The target is IraM, an anti-adapter protein from Escherichia coli. Its site is a largely hydrophobic patch of strands, together with the N-terminus and neighboring loops.

Target sequence: MKWIVIDTIIQPSCGISFSAIWGNMKMIIWYQSTIFLPPGSIFTPVKSGIILKDKEYPITIYNIAPFNKDLWSLLKSSQGCPP

Starting antibody Fv: VH: EVKLEESGGGLVQPGGSMKLSCAASGFDEPLPFIDWVRQSPEKGLEWVAEIISAKETKAIHYAESVKGRFTVSRDDSKSSVYLQMNSLRAEDTGIYYCSGNNFDYWGQGTLVTVSA VL: QVVLTQSPGIMSASPGEKVTITCSASSSVHEIYWFQQKPGTSPKLWIYSTSNLASGVPARFRGSGSGTSYSLTISRMEAEDAATYYCQQLSSSPYTFGGGTKLEIK

Computed backbone of the complex, before any changes:
Amino acid sequence: MKWIVIDTIIQPSCGISFSAIWGNMKMIIWYQSTIFLPPGSIFTPVKSGIILKDKEYPITIYNIAPFNKDLWSLLKSSQGCPP
Amino acid sequence: EVKLEESGGGLVQPGGSMKLSCAASGFDEPLPFIDWVRQSPEKGLEWVAEIISAKETKAIHYAESVKGRFTVSRDDSKSSVYLQMNSLRAEDTGIYYCSGNNFDYWGQGTLVTVSA
Amino acid sequence: QVVLTQSPGIMSASPGEKVTITCSASSSVHEIYWFQQKPGTSPKLWIYSTSNLASGVPARFRGSGSGTSYSLTISRMEAEDAATYYCQQLSSSPYTFGGGTKLEIK
Repeated sequence: MKWIVIDTIIQPSCGISFSAIWGNMKMIIWYQSTIFLPPGSIFTPVKSGIILKDKEYPITIYNIAPFNKDLWSLLKSSQGCPP
Repeated sequence: EVKLEESGGGLVQPGGSMKLSCAASGFDEPLPFIDWVRQSPEKGLEWVAEIISAKETKAIHYAESVKGRFTVSRDDSKSSVYLQMNSLRAEDTGIYYCSGNNFDYWGQGTLVTVSA
Repeated sequence: QVVLTQSPGIMSASPGEKVTITCSASSSVHEIYWFQQKPGTSPKLWIYSTSNLASGVPARFRGSGSGTSYSLTISRMEAEDAATYYCQQLSSSPYTFGGGTKLEIK
């Protein structure tokens, strides 16, 4: 399934990035900050990571949750690392 | 209620042109993926084209059988996607569906008949 | 392009029977989608990403497979399951469909 990045938050102090993504539904993913997924990126999840622009990239996904507007707003305003 | 609704189908002669519309309603925001799919007894389900439209990304891709003859466009102010079909052939006959978000949403289809 | 071959083309099953429909790809794909279609209606997404049931799909349905070999299984056939089932790949454009399997109730 193709997923498209709607918005991305980078928290360098935590080593974590958060992206609002849309595939069959809207989700938030927490992942390693060494991988950058800018808004408009299209990728396909696979067992070992993601396919982006026809290349496979290993990626560590820390969490996945359904998109929630209040949660997203909290993540955008947060200066610390979320639990 | 969310839905997709195709319109614009009908009877056309070989070599003719026709424009199909796909109206989206009930969605909170424009769907980032819209695809055209056609169905005939002879070929079954056949993907025709995709339009990808998001703030930072726009792309359009076509099946080889329609490339150069068909054009997809999108008007977000009307929540609509269009399929312009030129140089129509008998093998383009079928029910044309618009489908959204990785084929999760489907309209009811519009019949296109290309016959002399 | 990837050719998807479904087997069987047509089959019948009695209520309560286990049903297996196969989808074979001409080259490796990452995942398969399944659609259910009843006469006079548009296709419905039934199983996405090989094994995930779409919303409202009964738990008796299962999708499985990898590489070039995929299947849709109904653990216990019910009358409402009579329909045509199509597989599709989204791994590479063009996003090809299988030829369909018509499932009839006995």

HC and LC mark the antibody's heavy and light chains, and numbering runs sequentially along each chain. Every structure and outcome here comes from computation, and none has been measured.

## Mutant 1: HC N101Q

Problem: HC N101, in CDR-H3, only grazes target W22 and G23. What does HC N101Q do by lengthening the side chain?

Solution: The mutant ranks far lower than the starting design, which remains the baseline. No reliable pose emerges, so the cause is uncertain, but there may be no room for an extra methylene.

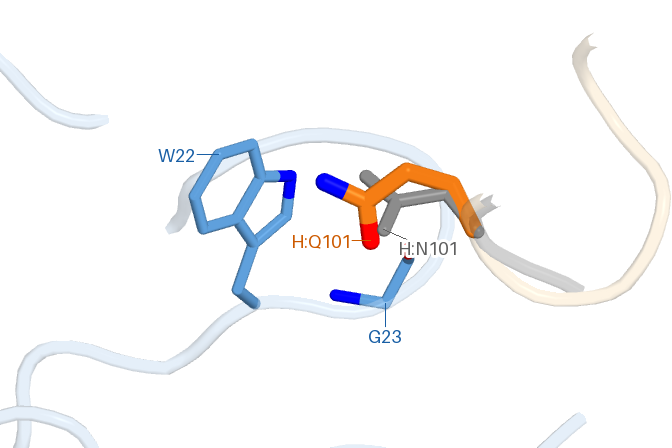
HC N101Q is overlaid on the baseline pose, with the old side chain gray, the new one orange, and target W22 and G23 blue. Dashes in these pictures mark polar contacts in a single prediction; the discussion ignores those that don't recur across predictions.

## Mutant 2: HC P32A + F33Y

Problem: In CDR-H1, HC P32 rests against target I4 and W22, and HC F33 against target K2 and I4. How does HC P32A + F33Y fare?

Solution: It is a far poorer predicted binder and cannot be placed with confidence. Losing proline's rigidity or burying a new hydroxyl could be responsible, but the pair does not separate them.

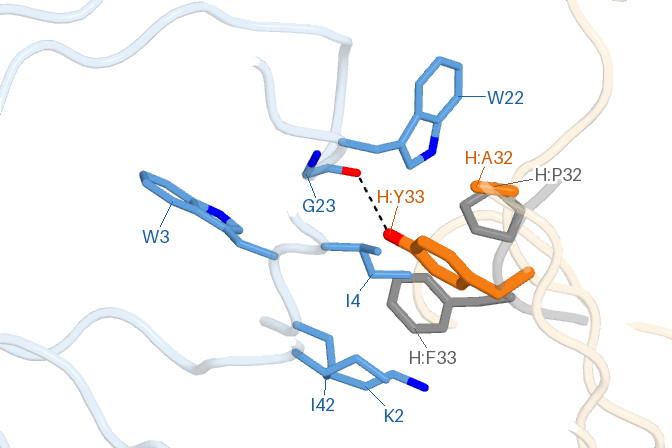
HC P32A + F33Y is shown with target K2, W3, I4, W22, G23 and I42.

## Mutant 3: HC A54L + LC P94K

Problem: HC A54, in CDR-H2, touches target I4, while LC P94, in CDR-L3, has no lasting contact. What follows from HC A54L + LC P94K?

Solution: The pair ranks higher and becomes the baseline. HC L54 reaches both target I4 and I6, LC K94 stays off the target, and HC T57 loses its hydrogen bond to the target G40 backbone. Fuller coverage of the hydrophobic strand is a plausible reason, though neither edit is tested alone.

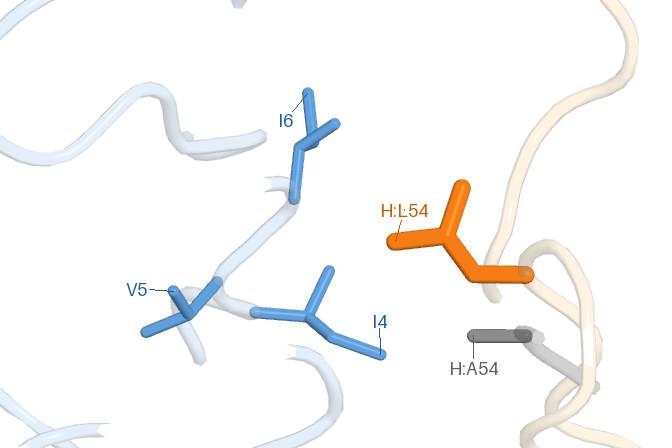
HC A54L is shown beside target I4, V5 and I6.

## Mutant 4: LC S93D

Problem: LC S93, in CDR-L3, makes no consistent contact with IraM. Does the negative charge of LC S93D matter?

Solution: The ranking is essentially unchanged, and the baseline keeps serine. Aspartate also finds no steady partner, which probably explains the indifference.

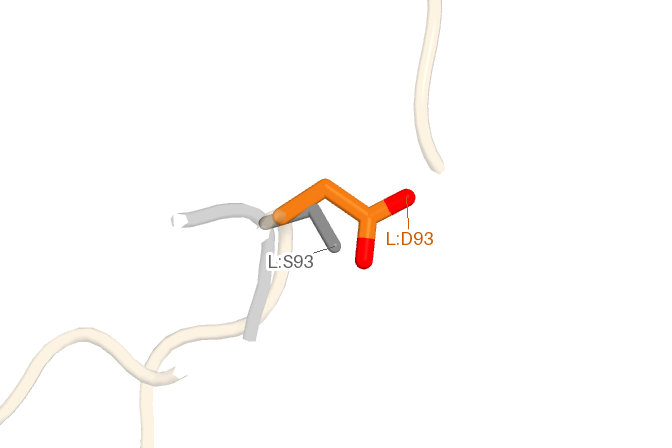
LC S93D is shown with no target residue near enough to draw.

## Mutant 5: LC Y48W

Problem: The framework residue LC Y48 lies against target M1. How is the larger ring system of LC Y48W received?

Solution: The mutant ranks about level with the baseline and is not kept. Tryptophan still meets target M1, and the LC S92 backbone gains a hydrogen bond to target D54. Either aromatic side chain seems adequate for the methionine.

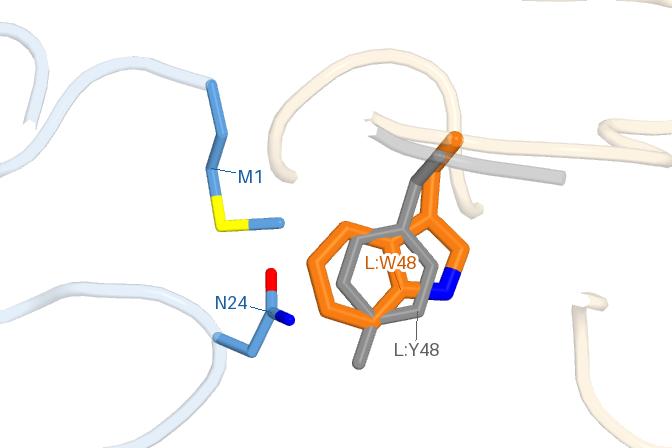
LC Y48W appears with target M1 and N24.

## Mutant 6: HC S53G

Problem: HC S53, in CDR-H2, has no stable target contact. What happens when HC S53G removes its side chain?

Solution: The calculation favors the edit, and it joins the baseline. Glycine brushes target I4, and HC K58 replaces HC T57 against target G40. Glycine allows backbone angles that serine resists, which may let the loop settle more comfortably on the strands.

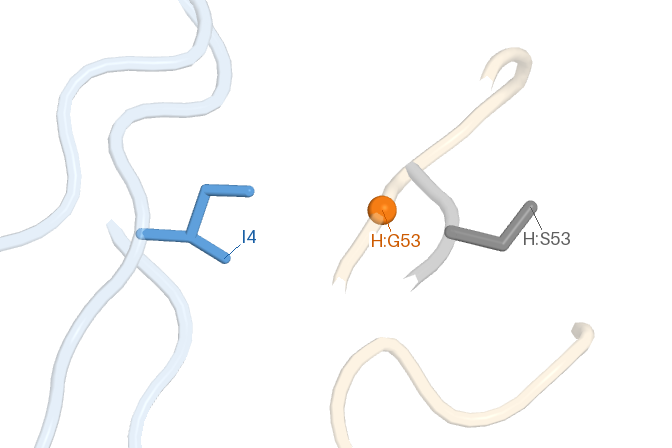
HC S53G is shown next to target I4.

## Mutant 7: HC I52F

Problem: HC I52, in CDR-H2, packs against target I42. What comes of making it aromatic with HC I52F?

Solution: The mutant is predicted to bind far worse. Phenylalanine touches target K2 as well as I42, and HC T57 takes back target G40 from HC K58. HC N101 gains a hydrogen bond to target W22 but loses its packing with N24. The rigid ring may be too bulky to fit without disturbing its neighbors.

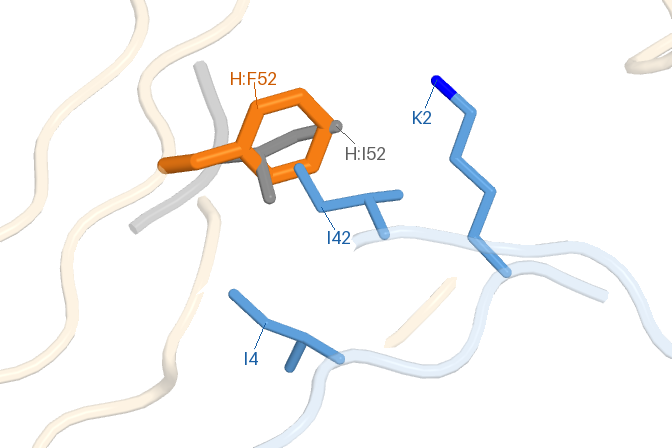
HC I52F is drawn with target K2, I4 and I42.

## Mutant 8: HC G53S + L54A

Problem: HC G53 lightly touches target I4, and HC L54 now covers target I4, I6 and W22. What if HC G53S + L54A restores the starting residues?

Solution: The mutant ranks far lower. Serine has no steady contact, alanine reaches only target I4, and the pose shifts. HC F33 loses target W3, HC K58 loses target G40, and LC Y33 loses target M1. The glycine and leucine together appear to help seat the whole antibody, and both stay in the baseline.

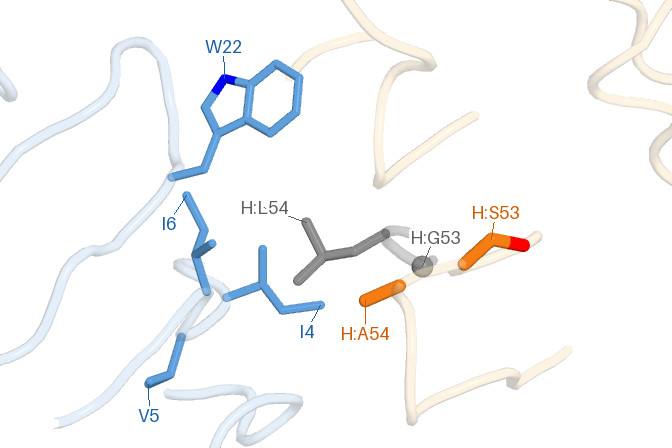
HC G53S + L54A is shown with target I4, V5, I6 and W22.

## Mutant 9: HC P32W + N102E

Problem: HC P32 contacts target I4 and W22. HC N102, in CDR-H3, touches target M1 and hydrogen bonds to the target backbone at K2 and G23. How does HC P32W + N102E compare?

Solution: It is strongly disfavored by the calculation, with no dependable pose. Tryptophan may crowd the interface, and glutamate cannot donate hydrogen bonds as asparagine does. Either edit or both could be at fault.

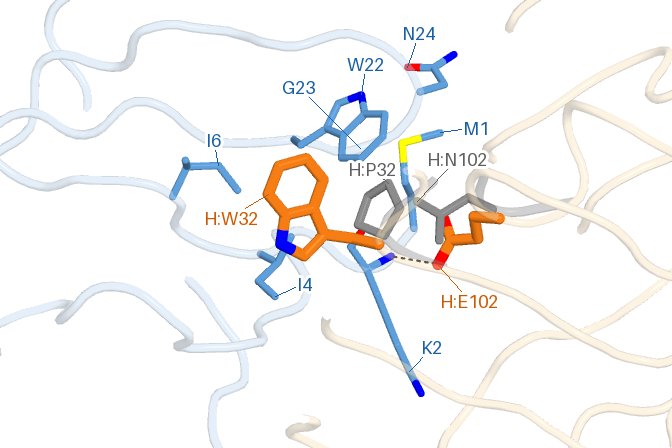
HC P32W + N102E appears with target M1, K2, I4, I6, W22, G23 and N24.

## Mutant 10: LC Y33F

Problem: LC Y33, in CDR-L1, sits against target M1. What is the effect of removing its hydroxyl with LC Y33F?

Solution: The mutant is a better predicted binder and becomes the baseline. Phenylalanine keeps the same contact, so the contacts alone do not explain the gain. A wholly nonpolar ring may suit methionine and cost less to bury.

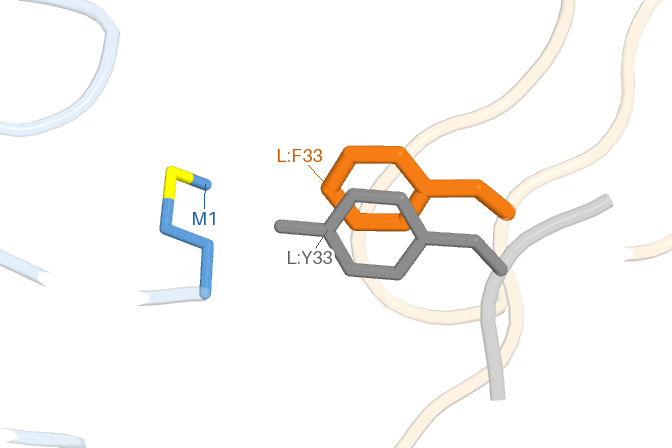
LC Y33F is shown beside target M1.

## Mutant 11: HC K58R

Problem: HC K58, in CDR-H2, leans on target G40. What does HC K58R, which keeps the positive charge, do?

Solution: Predicted binding stays about the same, and lysine is retained. Arginine also meets target G40, while LC Y48 loses contact with target M1. Either long side chain seems able to cover the glycine.

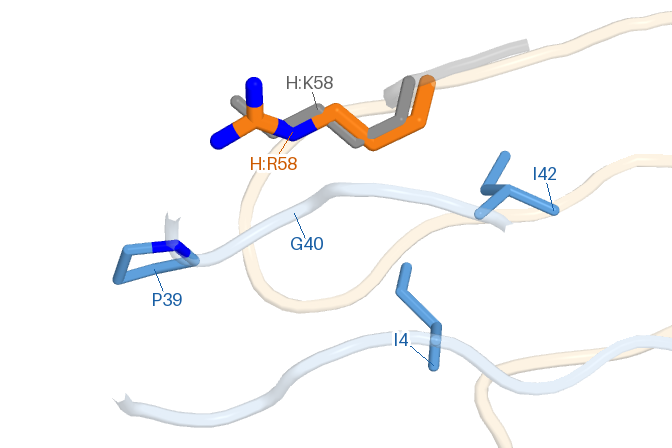
HC K58R is drawn with target I4, P39, G40 and I42.

## Mutant 12: LC S93D

Problem: LC S93 still lacks a steady contact, but the baseline has gained HC S53G and LC Y33F since mutant 4. How does LC S93D fare now?

Solution: It ranks lower. Aspartate forms a salt bridge with target K2, but HC F33 and HC N101 lose their packing with target G23 and N24, and HC N102 loses its hydrogen bond to the target G23 backbone. The charge seems harmless while unpaired, whereas engaging the lysine may draw the antibody away from that loop.

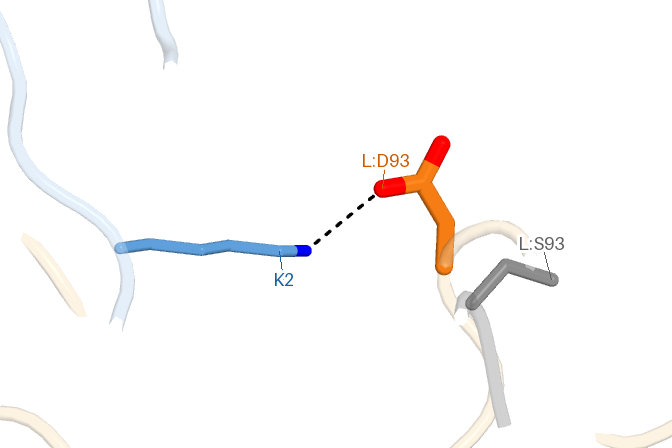
LC S93D is shown with target K2.

## Mutant 13: HC E50R

Problem: HC E50, in CDR-H2, forms a salt bridge with target K2. What happens when HC E50R reverses the charge?

Solution: The mutant is a far poorer predicted binder, and its placement is uncertain. The likely cause is that a long, positive side chain both removes the salt bridge and repels the lysine.

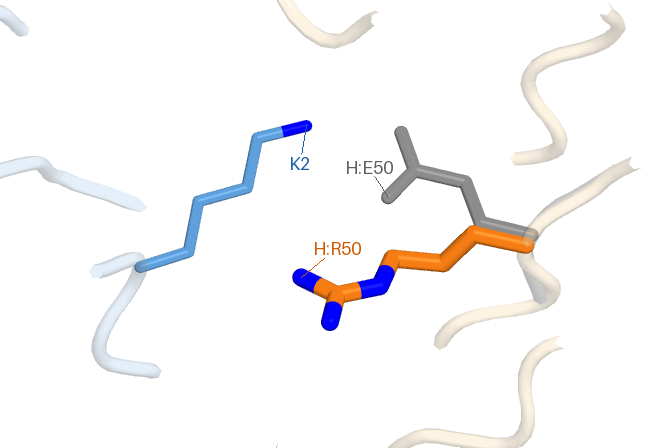
HC E50R is overlaid on the baseline pose beside target K2.

## Mutant 14: HC K55G + K58R

Problem: In CDR-H2, HC K55 has no regular target partner, and HC K58 touches target G40. Where does HC K55G + K58R rank?

Solution: It ranks far lower. Neither new residue holds a target contact. HC F33 gains target W22, but both it and HC N102 lose target G23. Since HC K58R alone is neutral, the glycine is implicated, by itself or in combination, perhaps because it loosens the loop.

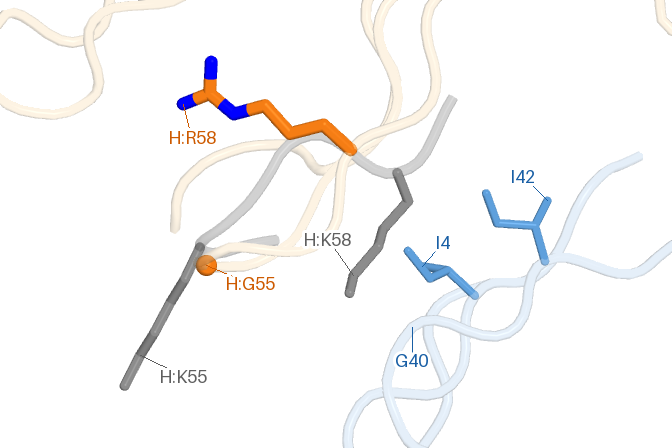
HC K55G + K58R appears with target I4, G40 and I42.

## Mutant 15: LC Y48F

Problem: LC Y48 rests on target M1. What results when LC Y48F takes away this tyrosine's hydroxyl?

Solution: The mutant is predicted to bind worse. The ring still touches target M1, but HC F33 and HC N102 lose their contacts with target G23. Because tryptophan is tolerated here, the position may prefer an aromatic side chain with a polar group or a longer reach.

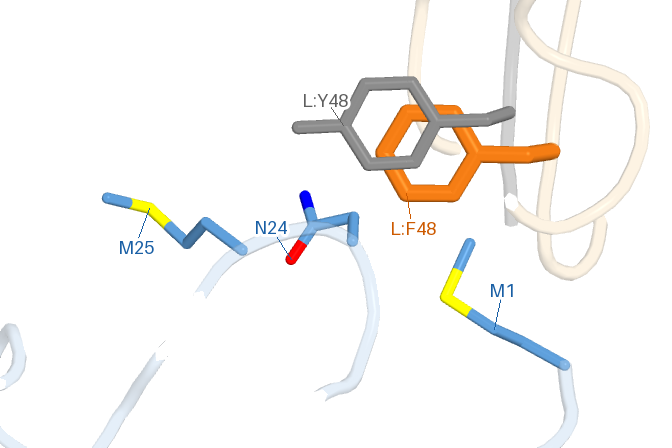
LC Y48F is shown with target M1, N24 and M25.

## Mutant 16: LC I32V

Problem: LC I32, in CDR-L1, has no persistent contact with IraM. Does shortening it with LC I32V make a difference?

Solution: The calculation rates the two about equally, and isoleucine stays. Valine also makes no steady contact, so this small trim probably leaves the interface undisturbed.

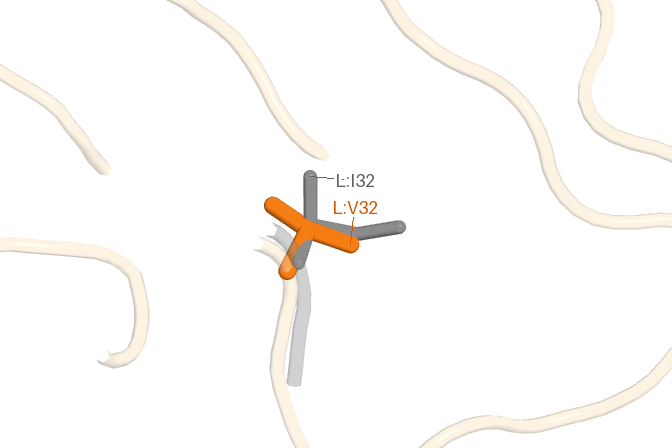
LC I32V is shown without target residues, as none lies close enough.

## Mutant 17: HC I52D

Problem: HC I52 makes a hydrophobic contact with target I42. How does an acidic replacement, HC I52D, perform?

Solution: It is heavily disfavored by the calculation. Aspartate trades target I42 for a salt bridge with target K2. HC F33 picks up target I42 but loses G23, and CDR-H3 loses contacts with target G23 and N24. Taken with HC I52F, this suggests that the position needs both nonpolar character and moderate size.

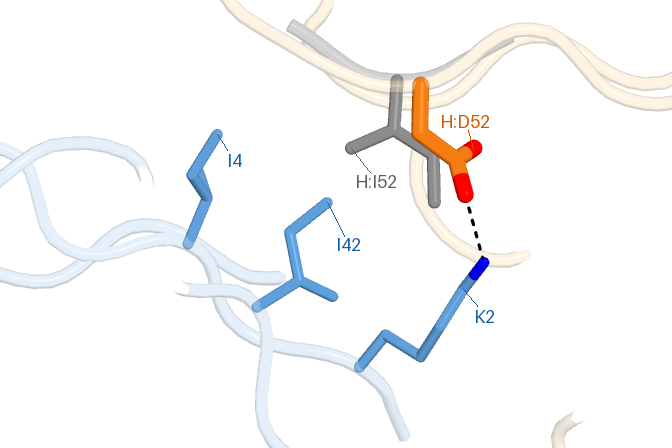
HC I52D is drawn with target K2, I4 and I42.

## Mutant 18: HC P32I + LC Y95G

Problem: HC P32 lies against target I4 and W22, and LC Y95, in CDR-L3, hydrogen bonds to target K2. What does HC P32I + LC Y95G bring?

Solution: The pair is predicted to bind far worse. Isoleucine keeps proline's contacts, but glycine cannot supply tyrosine's hydrogen bond, and HC L54 comes away from target I4 and I6. The missing tyrosine, a reshaped CDR-H1 or both may be responsible.

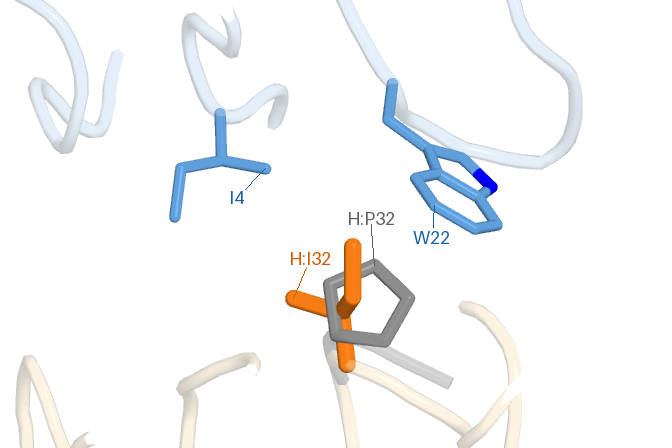
HC P32I is shown beside target I4 and W22.

## What IraM wants from a binder

The best design is mutant 10, which carries HC S53G + HC A54L + LC Y33F + LC P94K. It ranks far higher than the start, and its interface is predicted with confidence.

Final sequence: VH: EVKLEESGGGLVQPGGSMKLSCAASGFDEPLPFIDWVRQSPEKGLEWVAEIIGLKETKAIHYAESVKGRFTVSRDDSKSSVYLQMNSLRAEDTGIYYCSGNNFDYWGQGTLVTVSA VL: QVVLTQSPGIMSASPGEKVTITCSASSSVHEIFWFQQKPGTSPKLWIYSTSNLASGVPARFRGSGSGTSYSLTISRMEAEDAATYYCQQLSSSKYTFGGGTKLEIK

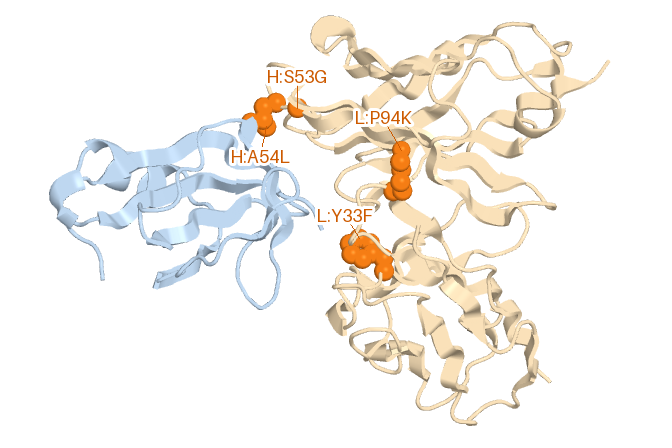
The final complex shows IraM in pale blue and the antibody in pale orange, with side chains that differ from the start as orange spheres.

The predictions favor well-fitted nonpolar cover for the target's strands: HC P32 on target I4 and W22, HC F33 along target K2 to I4, HC I52 on target I42, and HC L54 on target I4 and I6. Glycine is preferred to serine at HC 53, and either lysine or arginine at HC 58 can cover target G40.

At the N-terminus, they favor aromatic rings around target M1, with phenylalanine at LC 33 and tyrosine or tryptophan at LC 48, while LC E31 hydrogen bonds to its backbone. Target K2 pairs with acidic HC E50 and hydrogen bonds to LC Y95. The short amides HC N101 and N102 hydrogen bond along target W22 to N24, and HC E29 pairs with target K26.

The predictions disfavor arginine at HC 50, an aromatic or acidic residue at HC 52, a longer amide at HC 101, and every tested pair that replaces HC P32 or HC K55. Both mutants that add a salt bridge to target K2 lose contacts at target G23 and N24 and rank lower, so a new contact should be weighed against those it displaces.